# Engineering an antibody Fv against a YdhG-like protein

The target was a YdhG-like domain-containing protein from Bacillales.

Target sequence (residues unprefixed): MLDIFTDTTGYEAKMWGPSIIGFGSYHYKYKTGHEGDAPLVGFSPRKAKISLYLMLDESVREELLPKLGKHTSGKTCVYINKLEDIDIEVLKALINQSIKFLKETYPD

Starting Fv (heavy chain H:, light chain L:, each numbered sequentially): VH: QVQLQQSGAELVKPGASVKLSCKASGYDFTSSEMQWVKQRPGQGLEWIGEIIVDFGFTNYNQKFKGKATLTVDTSSSTAYMQLSSLTSEDSAVYYCANELNRMEYWGQGTTLTVSS VL: DVVMTQTPLSLPVSLGDQASISCRSSQSVSRSSPNNYIHWYLQKPGQSPKLLIYKVSNRASGVPDRFSGSGSGTDFTLKISRVEAEDLGVYFCSQDLLHLLTFGGGTKLEIK

Predicted complex (target, then binder):
Amino acid sequence: MLDIFTDTTGYEAKMWGPSIIGFGSYHYKYKTGHEGDAPLVGFSPRKAKISLYLMLDESVREELLPKLGKHTSGKTCVYINKLEDIDIEVLKALINQSIKFLKETYPD
Amino acid sequence: QVQLQQSGAELVKPGASVKLSCKASGYDFTSSEMQWVKQRPGQGLEWIGEIIVDFGFTNYNQKFKGKATLTVDTSSSTAYMQLSSLTSEDSAVYYCANELNRMEYWGQGTTLTVSS
Amino acid sequence: DVVMTQTPLSLPVSLGDQASISCRSSQSVSRSSPNNYIHWYLQKPGQSPKLLIYKVSNRASGVPDRFSGSGSGTDFTLKISRVEAEDLGVYFCSQDLLHLLTFGGGTKLEIK
């Protein structure tokens, strides 16, 4: 997992908060002054699963997530049990699309 | 069937802290995000913050930074919100809500009364 | 916080009437689908809020087809084609951004 993210993104791994291994970063700021920093993509290995931090626009979710293999997903995350359950090339495409989406949404 | 069961009503003194709980059942708690919302009597809804359960990663409304602390216990499928340095302005109903389907499921609410 | 302006604040109706509630966002953050994150909730008296409409126009599970959502850009509308007694309560819109969630001030739907 670490090599997949490193090779796909070109960023070095960095810890974000208590458990996210993150790659790259962006700054978000809304008109009301609410702002912060977040990784472009990341993951957290757990005992029973791997949690993927992937923020995806709706069209990418509809097109690519069904092709990933066995997973569940929420607003900010995709959850898989193990690498063998998924198509690694689809994962790489999702990583790249997440980076593209965030850079377009928060162009700083 | 998804359920979010919140802890019972609290009556606390100004300056104290309180820890509210939200027990999840009927879904995979660790594959979810939990939202917390404040509603003062007769008023609208105010977002406090969120926690990505599996990461423990939190995002707070700026108004609640330093007031609210969100945590989870994955072994008991329970989310917690601690409120510190309580004042009468903290008297409200507090909801937890599941982010699995865009806040589709809400707890029943916990009434907090801060009174001398 | 993004300002969500919701109108009217109170909407008195007779049963069977059509009702229309408006929500306007001050959000200017660039997105590929900026209107996908508008949701509508109903809070009946003494109850928790319940999701009605997500991503502008999609009805949540179990929500009758008399509820419809529409809008684009910054302006969004919830319509109820024929108000029933079970529809009474307070309606909230929300904008669910990647890092910020905000609610409109609410619209009380009540009997004349």

All structures and binding effects described here were computed, and none were measured.

## The heavy-chain loops

Variant 1 combined H:Thr30→Glu, H:Glu33→Lys, H:Phe55→Trp and L:Lys55→Ser. The original residues, respectively, hydrogen-bonded to target Lys49, hydrogen-bonded to Thr76, packed around Ile20 and Tyr53, and paired with Glu58. The mutant was predicted to bind less avidly than the starting design, which remained the incumbent. H:Lys33 sat near Lys75, whose salt bridge with H:Glu50 disappeared, suggesting charge repulsion. Tryptophan also made fewer contacts than phenylalanine.

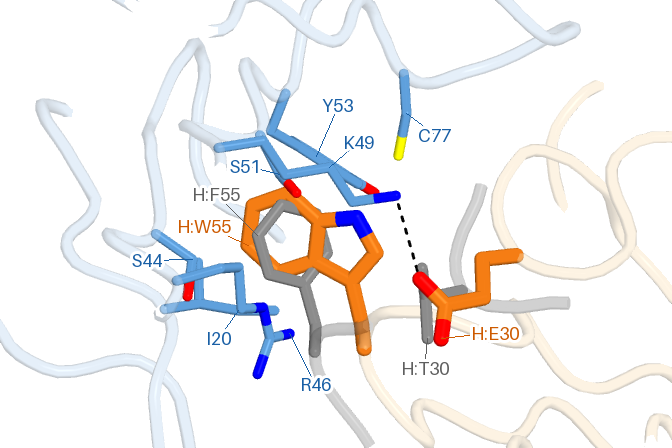
H:Phe55→Trp and H:Thr30→Glu near Ile20, Lys49 and Tyr53, with old side chains gray, new ones orange and target residues blue. Dashes in these pictures mark polar contacts in a single prediction; the text counts only contacts that most of the models share.

Variant 2 made H:Ser31→Gly, H:Ser32→Arg and L:Ser28→Asn. H:Ser31 had contacted Lys49 and Tyr79, H:Ser32 had grazed Tyr79, and L:Ser28 had no stable partner. The model expected binding to hold, and the incumbent stayed. Glycine hydrogen-bonded to Tyr79 through its backbone, perhaps offsetting the lost Lys49 bond, while the other new residues hardly engaged.

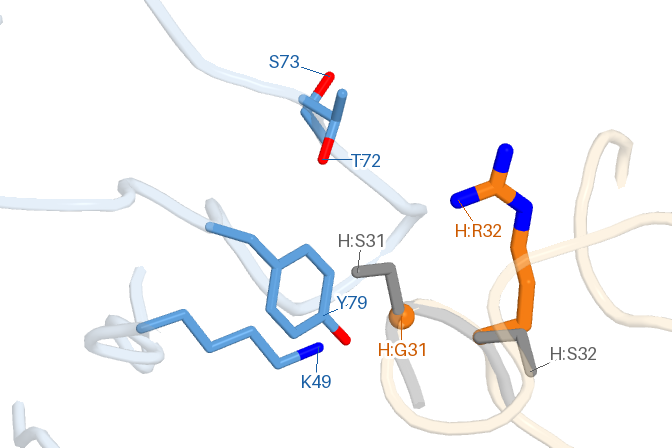
H:Ser31→Gly and H:Ser32→Arg with Lys49, Ser73 and Tyr79.

Variant 3 introduced H:Phe55→Leu in the Ile20 patch, H:Asn59→Val at the fringe of Tyr28 and His34, and L:Asp96→Ser at a salt bridge to Lys75. It was flagged as probably neutral for affinity and was not adopted. Leucine preserved most of the packing, so an aromatic ring seemed unnecessary. Serine gave up the salt bridge, possibly tolerable because H:Glu50 still paired with Lys75.

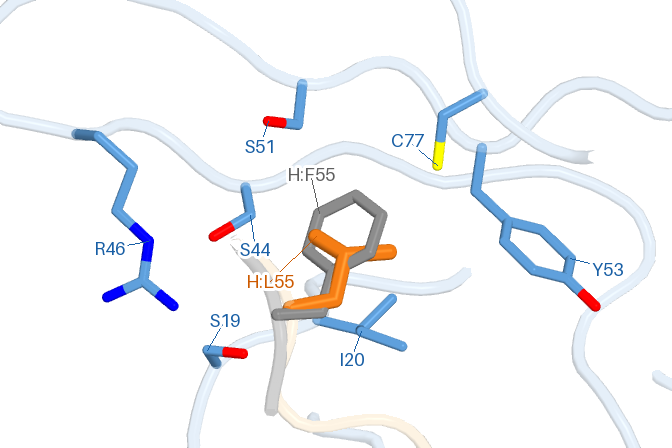
H:Phe55→Leu among Ser19, Ile20, Tyr53 and Cys77.

## CDR-L3 and the surrounding loops

Variant 4 carried H:Asn59→Ile and L:Asn36→Lys, at sites with little or no contact, and L:Leu100→Ile, where leucine packed against Tyr30 and His34. Against the incumbent, predicted affinity fell sharply. The Fv shifted: L:Lys36 paired with Glu62, but L:Leu97 and L:Ile100 no longer packed on Tyr30. The new salt bridge apparently could not compensate for the displaced CDR-L3.

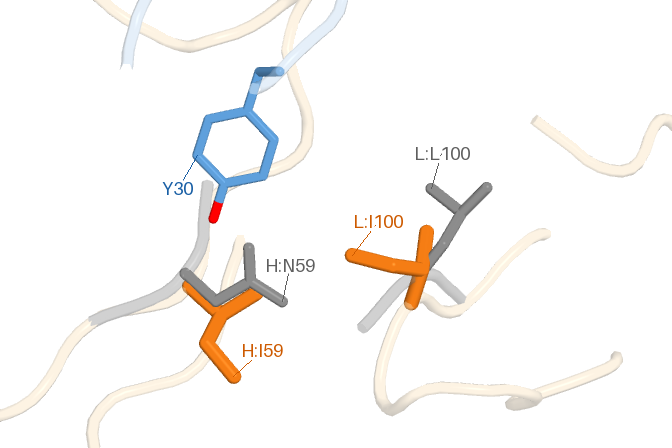
L:Leu100→Ile and H:Asn59→Ile near Tyr30, with the old binder laid onto the new pose.

Variant 5 combined H:Ser31→Tyr, H:Glu33→Tyr, L:Asp96→Ser and L:Leu100→Phe, replacing partners of Lys49, Thr76, Lys75 and Tyr30, respectively. This mutant was expected to bind far less avidly than the incumbent. No reliable complex emerged to explain why, although the added rings may have crowded the interface.

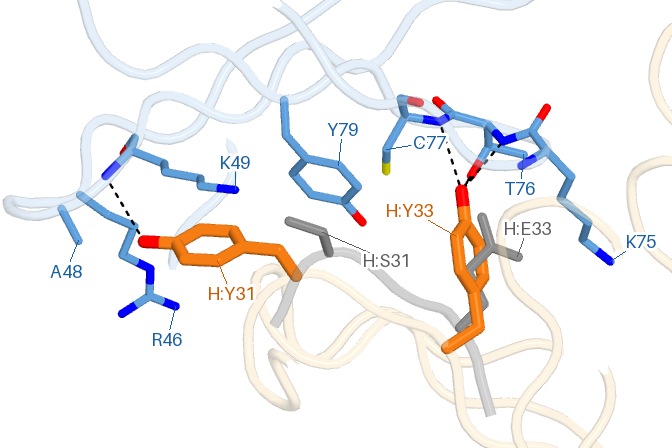
H:Ser31→Tyr and H:Glu33→Tyr with Lys49, Lys75, Thr76 and Tyr79.

Variant 6 made H:Asp28→Trp, H:Ser31→Val, L:Tyr37→Lys and L:His99→Tyr. The heavy-chain sites lay by Lys49, and L:Tyr37 lacked a steady partner. L:His99 had hydrogen-bonded to Tyr26 and nestled among Tyr28, Tyr30 and Tyr106. The model expected binding to drop steeply and found no dependable pose. Losing the well-connected histidine was a plausible but unproven cause.

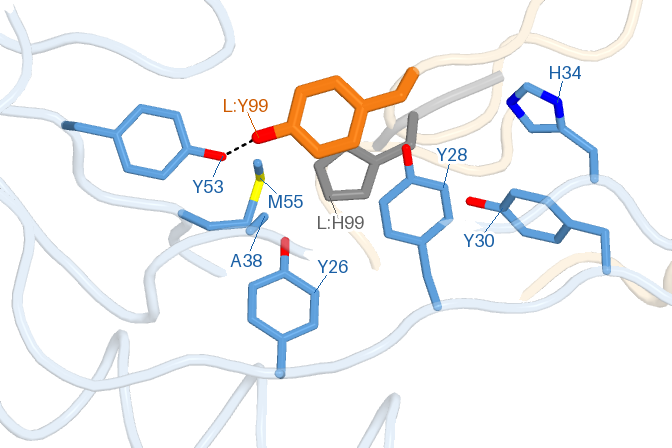
L:His99→Tyr among Tyr26, Tyr28, Tyr30 and His34.

## The Arg46–Lys49 edge and the nonpolar patches

Variant 7 introduced H:Thr30→Glu, H:Ser31→Glu, H:Phe55→Ile and L:Leu98→Ile. Threonine and serine had hydrogen-bonded to Lys49, phenylalanine had covered the Ile20 patch, and leucine had packed on Met55, Phe101 and Tyr106. The set was flagged as a possible affinity gain and became the incumbent. H:Glu30 formed a salt bridge with Arg46, and H:Glu31 formed one with Lys49 while hydrogen-bonding to Thr72. L:Ile98 kept its packing, whereas H:Ile55 retained only a backbone bond to Ser19. Matching acids to this basic edge probably outweighed the lost packing, though no change was tested alone.

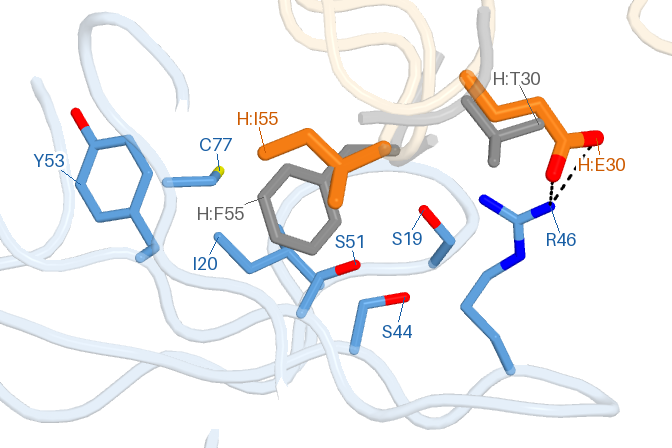
H:Phe55→Ile and H:Thr30→Glu with Ser19, Ile20, Arg46 and Tyr53.

Variant 8 carried H:Glu33→Ile, H:Ile55→His, H:Asn59→Asp and L:Tyr37→Val. The old residues had, respectively, engaged Lys75 and Thr76, bonded to Ser19, brushed Tyr28 and hydrogen-bonded to Glu58. Relative to the new incumbent, computed affinity fell. H:His55 and H:Asp59 gained hydrogen bonds to Ser51 and Tyr28, but those to Thr76 and Glu58 vanished. Isoleucine could not accept hydrogen bonds as H:Glu33 had, which likely contributed.

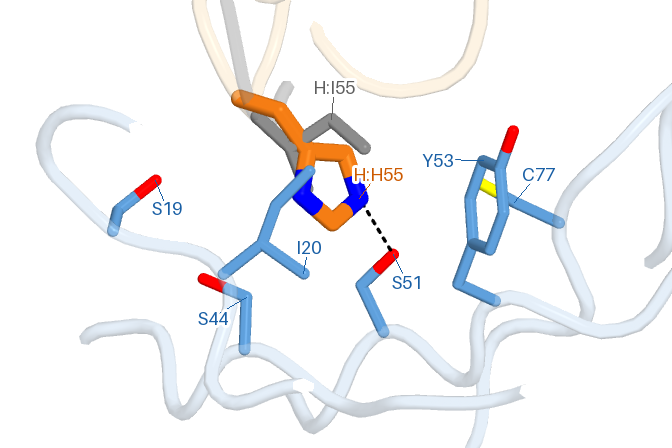
H:Ile55→His among Ser19, Ile20 and Ser51.

## Around Lys75 and the tyrosine cluster

Variant 9 combined H:Glu99→Tyr, L:Ser30→Met and L:His99→Ser. The glutamate had paired with Lys75, the serine had skimmed Phe101, and the histidine had contacted Tyr26, Tyr28 and His34. The mutant was predicted to bind much less avidly than the incumbent. The pose moved, L:Ser99 left the tyrosines, and Lys75 lost its salt bridges to both H:Glu99 and H:Glu50. Two anchors seemed to have loosened together.

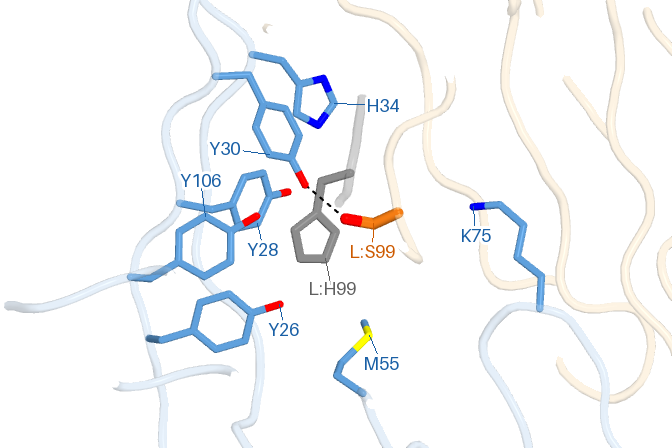
L:His99→Ser with Tyr26, Tyr28, His34 and Lys75.

Variant 10 made L:Ser30→Asp and L:Ser33→Asn, at glancing contacts with Phe101 and Ser59, and L:Leu100→Phe against Tyr30 and His34. The model expected binding to fall, so the incumbent stood. Phenylalanine kept both partners, and L:Pro34 gained packing on Phe101 while L:Gln27 left Lys31. These contacts did not clearly explain the decline.

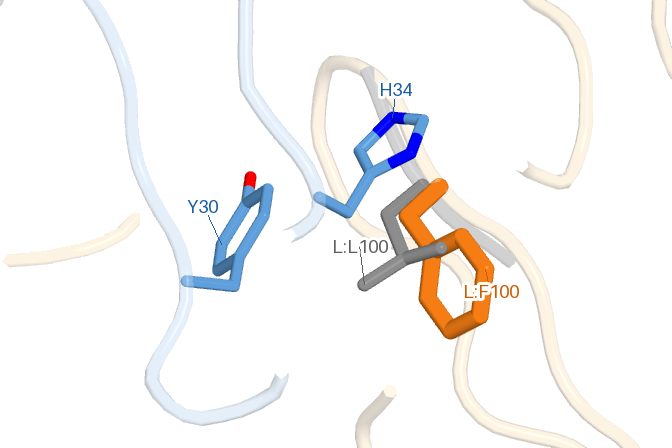
L:Leu100→Phe beside Tyr30 and His34.

Variant 11 introduced H:Glu31→Ile, at the Lys49 salt bridge, with L:Leu97→Tyr, L:Ile98→Asn and L:His99→Val, in the stretch covering Tyr30, Met55 and Tyr26. It was flagged for a large possible affinity loss, and its placement was unresolved. Putting polar asparagine against a nonpolar patch while removing the histidine's hydrogen-bonding ring may have undermined CDR-L3.

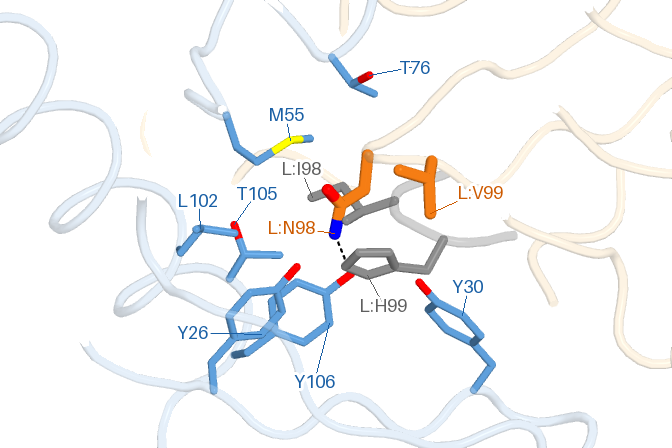
L:Ile98→Asn and L:His99→Val with Tyr26, Tyr30, Met55 and Tyr106.

Variant 12 restored three starting residues through H:Glu30→Thr, H:Glu31→Ser and H:Ile55→Phe, and added H:Glu99→His. The glutamates had paired with Arg46, Lys49 and Lys75, and the isoleucine backbone with Ser19. With the incumbent as baseline, predicted affinity was lower. Phenylalanine recovered broad packing, but the glutamates' salt bridges were gone, again suggesting that charge pairing mattered more.

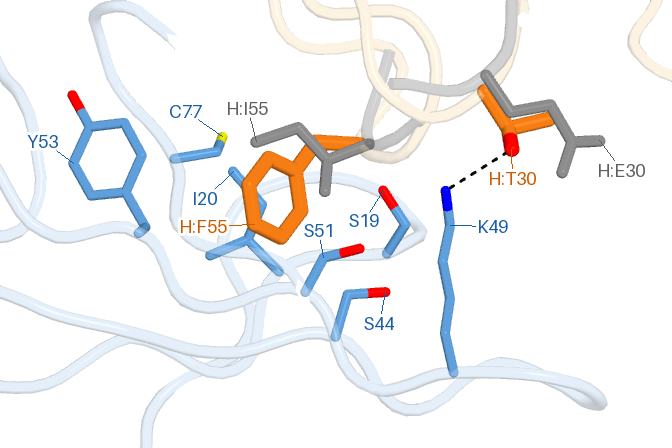
H:Ile55→Phe and H:Glu30→Thr with Ile20, Lys49 and Tyr53.

Variant 13 carried H:Glu50→Leu, removing a partner of Lys75, L:Ser32→Pro, at the margin of Asp57, and L:Ile98→Leu, on the Met55 patch. The mutant was expected to bind less avidly than the incumbent. H:Leu50 found no stable contact, and L:Leu98 kept Phe101 and Tyr106 but lost Met55. Either loss could have contributed.

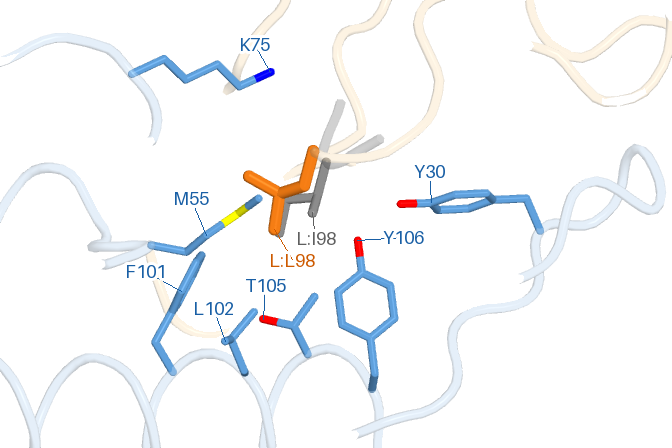
L:Ile98→Leu among Met55, Phe101 and Tyr106.

## Around Tyr79 and Ser51

Variant 14 combined H:Glu31→Arg, H:Asp54→Ser and L:Pro34→Leu. Glutamate had contacted Lys49, Thr72 and Tyr79; aspartate had paired with Arg46 and hydrogen-bonded to Ser51; proline had just reached Glu58. The model expected binding to rise, making this the incumbent. Arginine hydrogen-bonded to Asn81 and the Ile80 backbone, serine kept Ser51, and leucine packed on Phe101. The prediction improved despite lost salt bridges, perhaps helped by the added nonpolar contact.

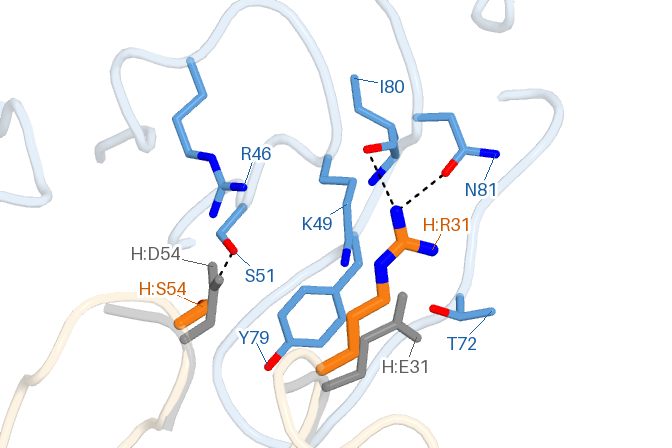
H:Glu31→Arg and H:Asp54→Ser with Arg46, Ser51, Tyr79 and Asn81.

Variant 15 made H:Arg31→Glu, H:Met103→Ser and L:Lys55→Pro. Arginine had engaged Tyr79, Ile80 and Asn81, methionine had no steady partner, and lysine had paired with Glu58. The set was flagged as a possible affinity gain and replaced the incumbent. H:Glu31 and H:Asp28 both regained Lys49, and H:Glu33 bonded to the Lys75 backbone. Neither serine nor proline held the target, so any benefit from them was presumably indirect. With glutamate restored, arginine was evidently dispensable.

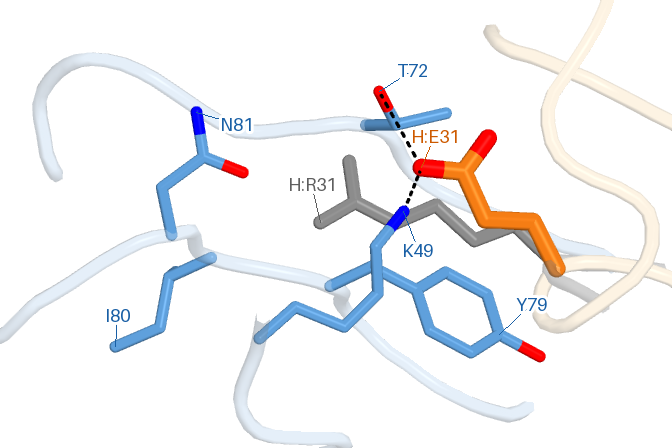
H:Arg31→Glu with Lys49, Thr72, Tyr79 and Asn81.

## The target's Thr72–Cys77 loop

Variant 16 introduced H:Glu30→Lys, H:Glu33→Leu, H:Leu100→Phe and H:Asn101→Lys. H:Glu30 had paired with Arg46, and H:Glu33 had bonded to the backbone from Lys75 to Cys77. H:Leu100 had brushed Thr72 and Ser73, and H:Asn101 had hydrogen-bonded to Ser73. Predicted affinity fell far below the incumbent's, with no trustworthy pose. Added positive charge facing a basic surface, together with the loss of backbone-binding groups, offered a likely explanation.

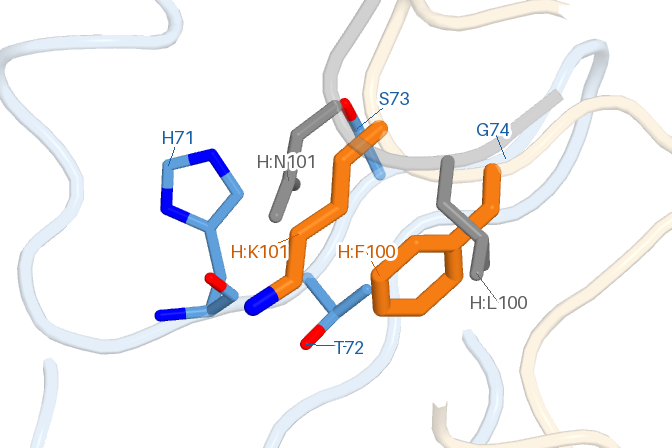
H:Asn101→Lys and H:Leu100→Phe near Thr72 and Ser73, with the variant laid onto the earlier design's pose.

Variant 17 carried H:Ser54→Thr, H:Glu99→Asp, L:Ser33→Arg and L:Leu100→Thr. H:Ser54 had bonded to Ser19, Ser44, Arg46 and Ser51; the others had contacted Lys75, Asp57, and Tyr30 with His34, respectively. The mutant was predicted to bind far less avidly than the incumbent. Although L:Arg33 formed a salt bridge with Asp57, H:Thr54 lost Ser19 and Ser44, L:Thr100 lost His34, and H:Glu33 lost its Lys75 backbone bond. Even conservative changes apparently disturbed the fit.

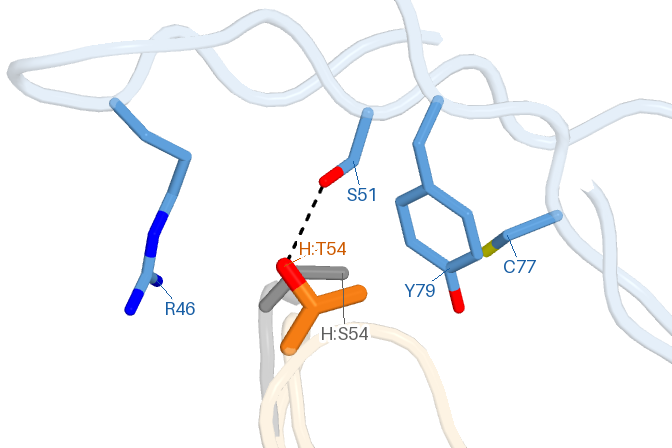
H:Ser54→Thr with Arg46, Ser51 and Tyr79.

## What the target favored

Variant 15 was the best overall, with a confidently modelled interface and predicted binding far above the start. It retained H:Thr30→Glu, H:Ser31→Glu, H:Asp54→Ser, H:Phe55→Ile, H:Met103→Ser, L:Pro34→Leu, L:Lys55→Pro and L:Leu98→Ile.

Final sequence: VH: QVQLQQSGAELVKPGASVKLSCKASGYDFEESEMQWVKQRPGQGLEWIGEIIVSIGFTNYNQKFKGKATLTVDTSSSTAYMQLSSLTSEDSAVYYCANELNRSEYWGQGTTLTVSS VL: DVVMTQTPLSLPVSLGDQASISCRSSQSVSRSSLNNYIHWYLQKPGQSPKLLIYPVSNRASGVPDRFSGSGSGTDFTLKISRVEAEDLGVYFCSQDLIHLLTFGGGTKLEIK

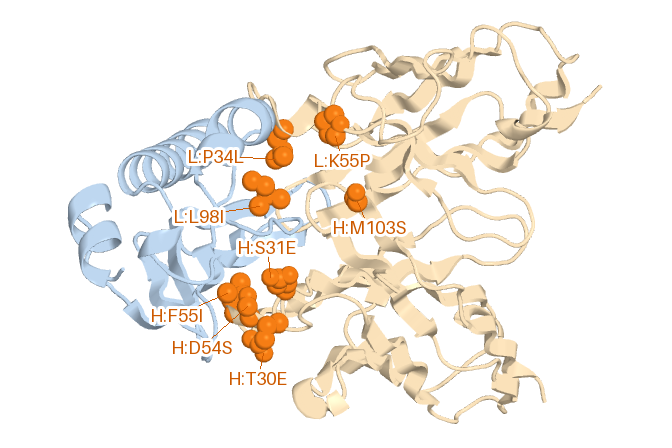
The final complex, with the target pale blue, the binder pale orange and side chains differing from the start as orange spheres.

The predictions favored acidic side chains facing the target's basic residues: H:Asp28 and H:Glu31 at Lys49, H:Glu30 at Arg46, and H:Glu50, H:Glu99 and L:Asp96 around Lys75, though the last could be spared in one variant. They also favored hydrogen bonds to the exposed loop backbone from H:Glu33 and H:Asn101, and a small serine at H:54.

Moderately sized nonpolar residues suited H:55 against Ile20 and Tyr53, beside the aromatic H:Phe57, and L:98 against Met55, Phe101 and Tyr106. Around Tyr26, Tyr28, Tyr30 and His34, the predictions favored L:His99 with leucines at L:97 and L:100.

Every variant replacing H:Glu33, H:Glu99, L:His99 or L:Leu100 fared worse, although always alongside other changes. The predictions argued against those replacements, against lysines facing Arg46 or Lys75, and against gaining a peripheral salt bridge at the expense of central packing.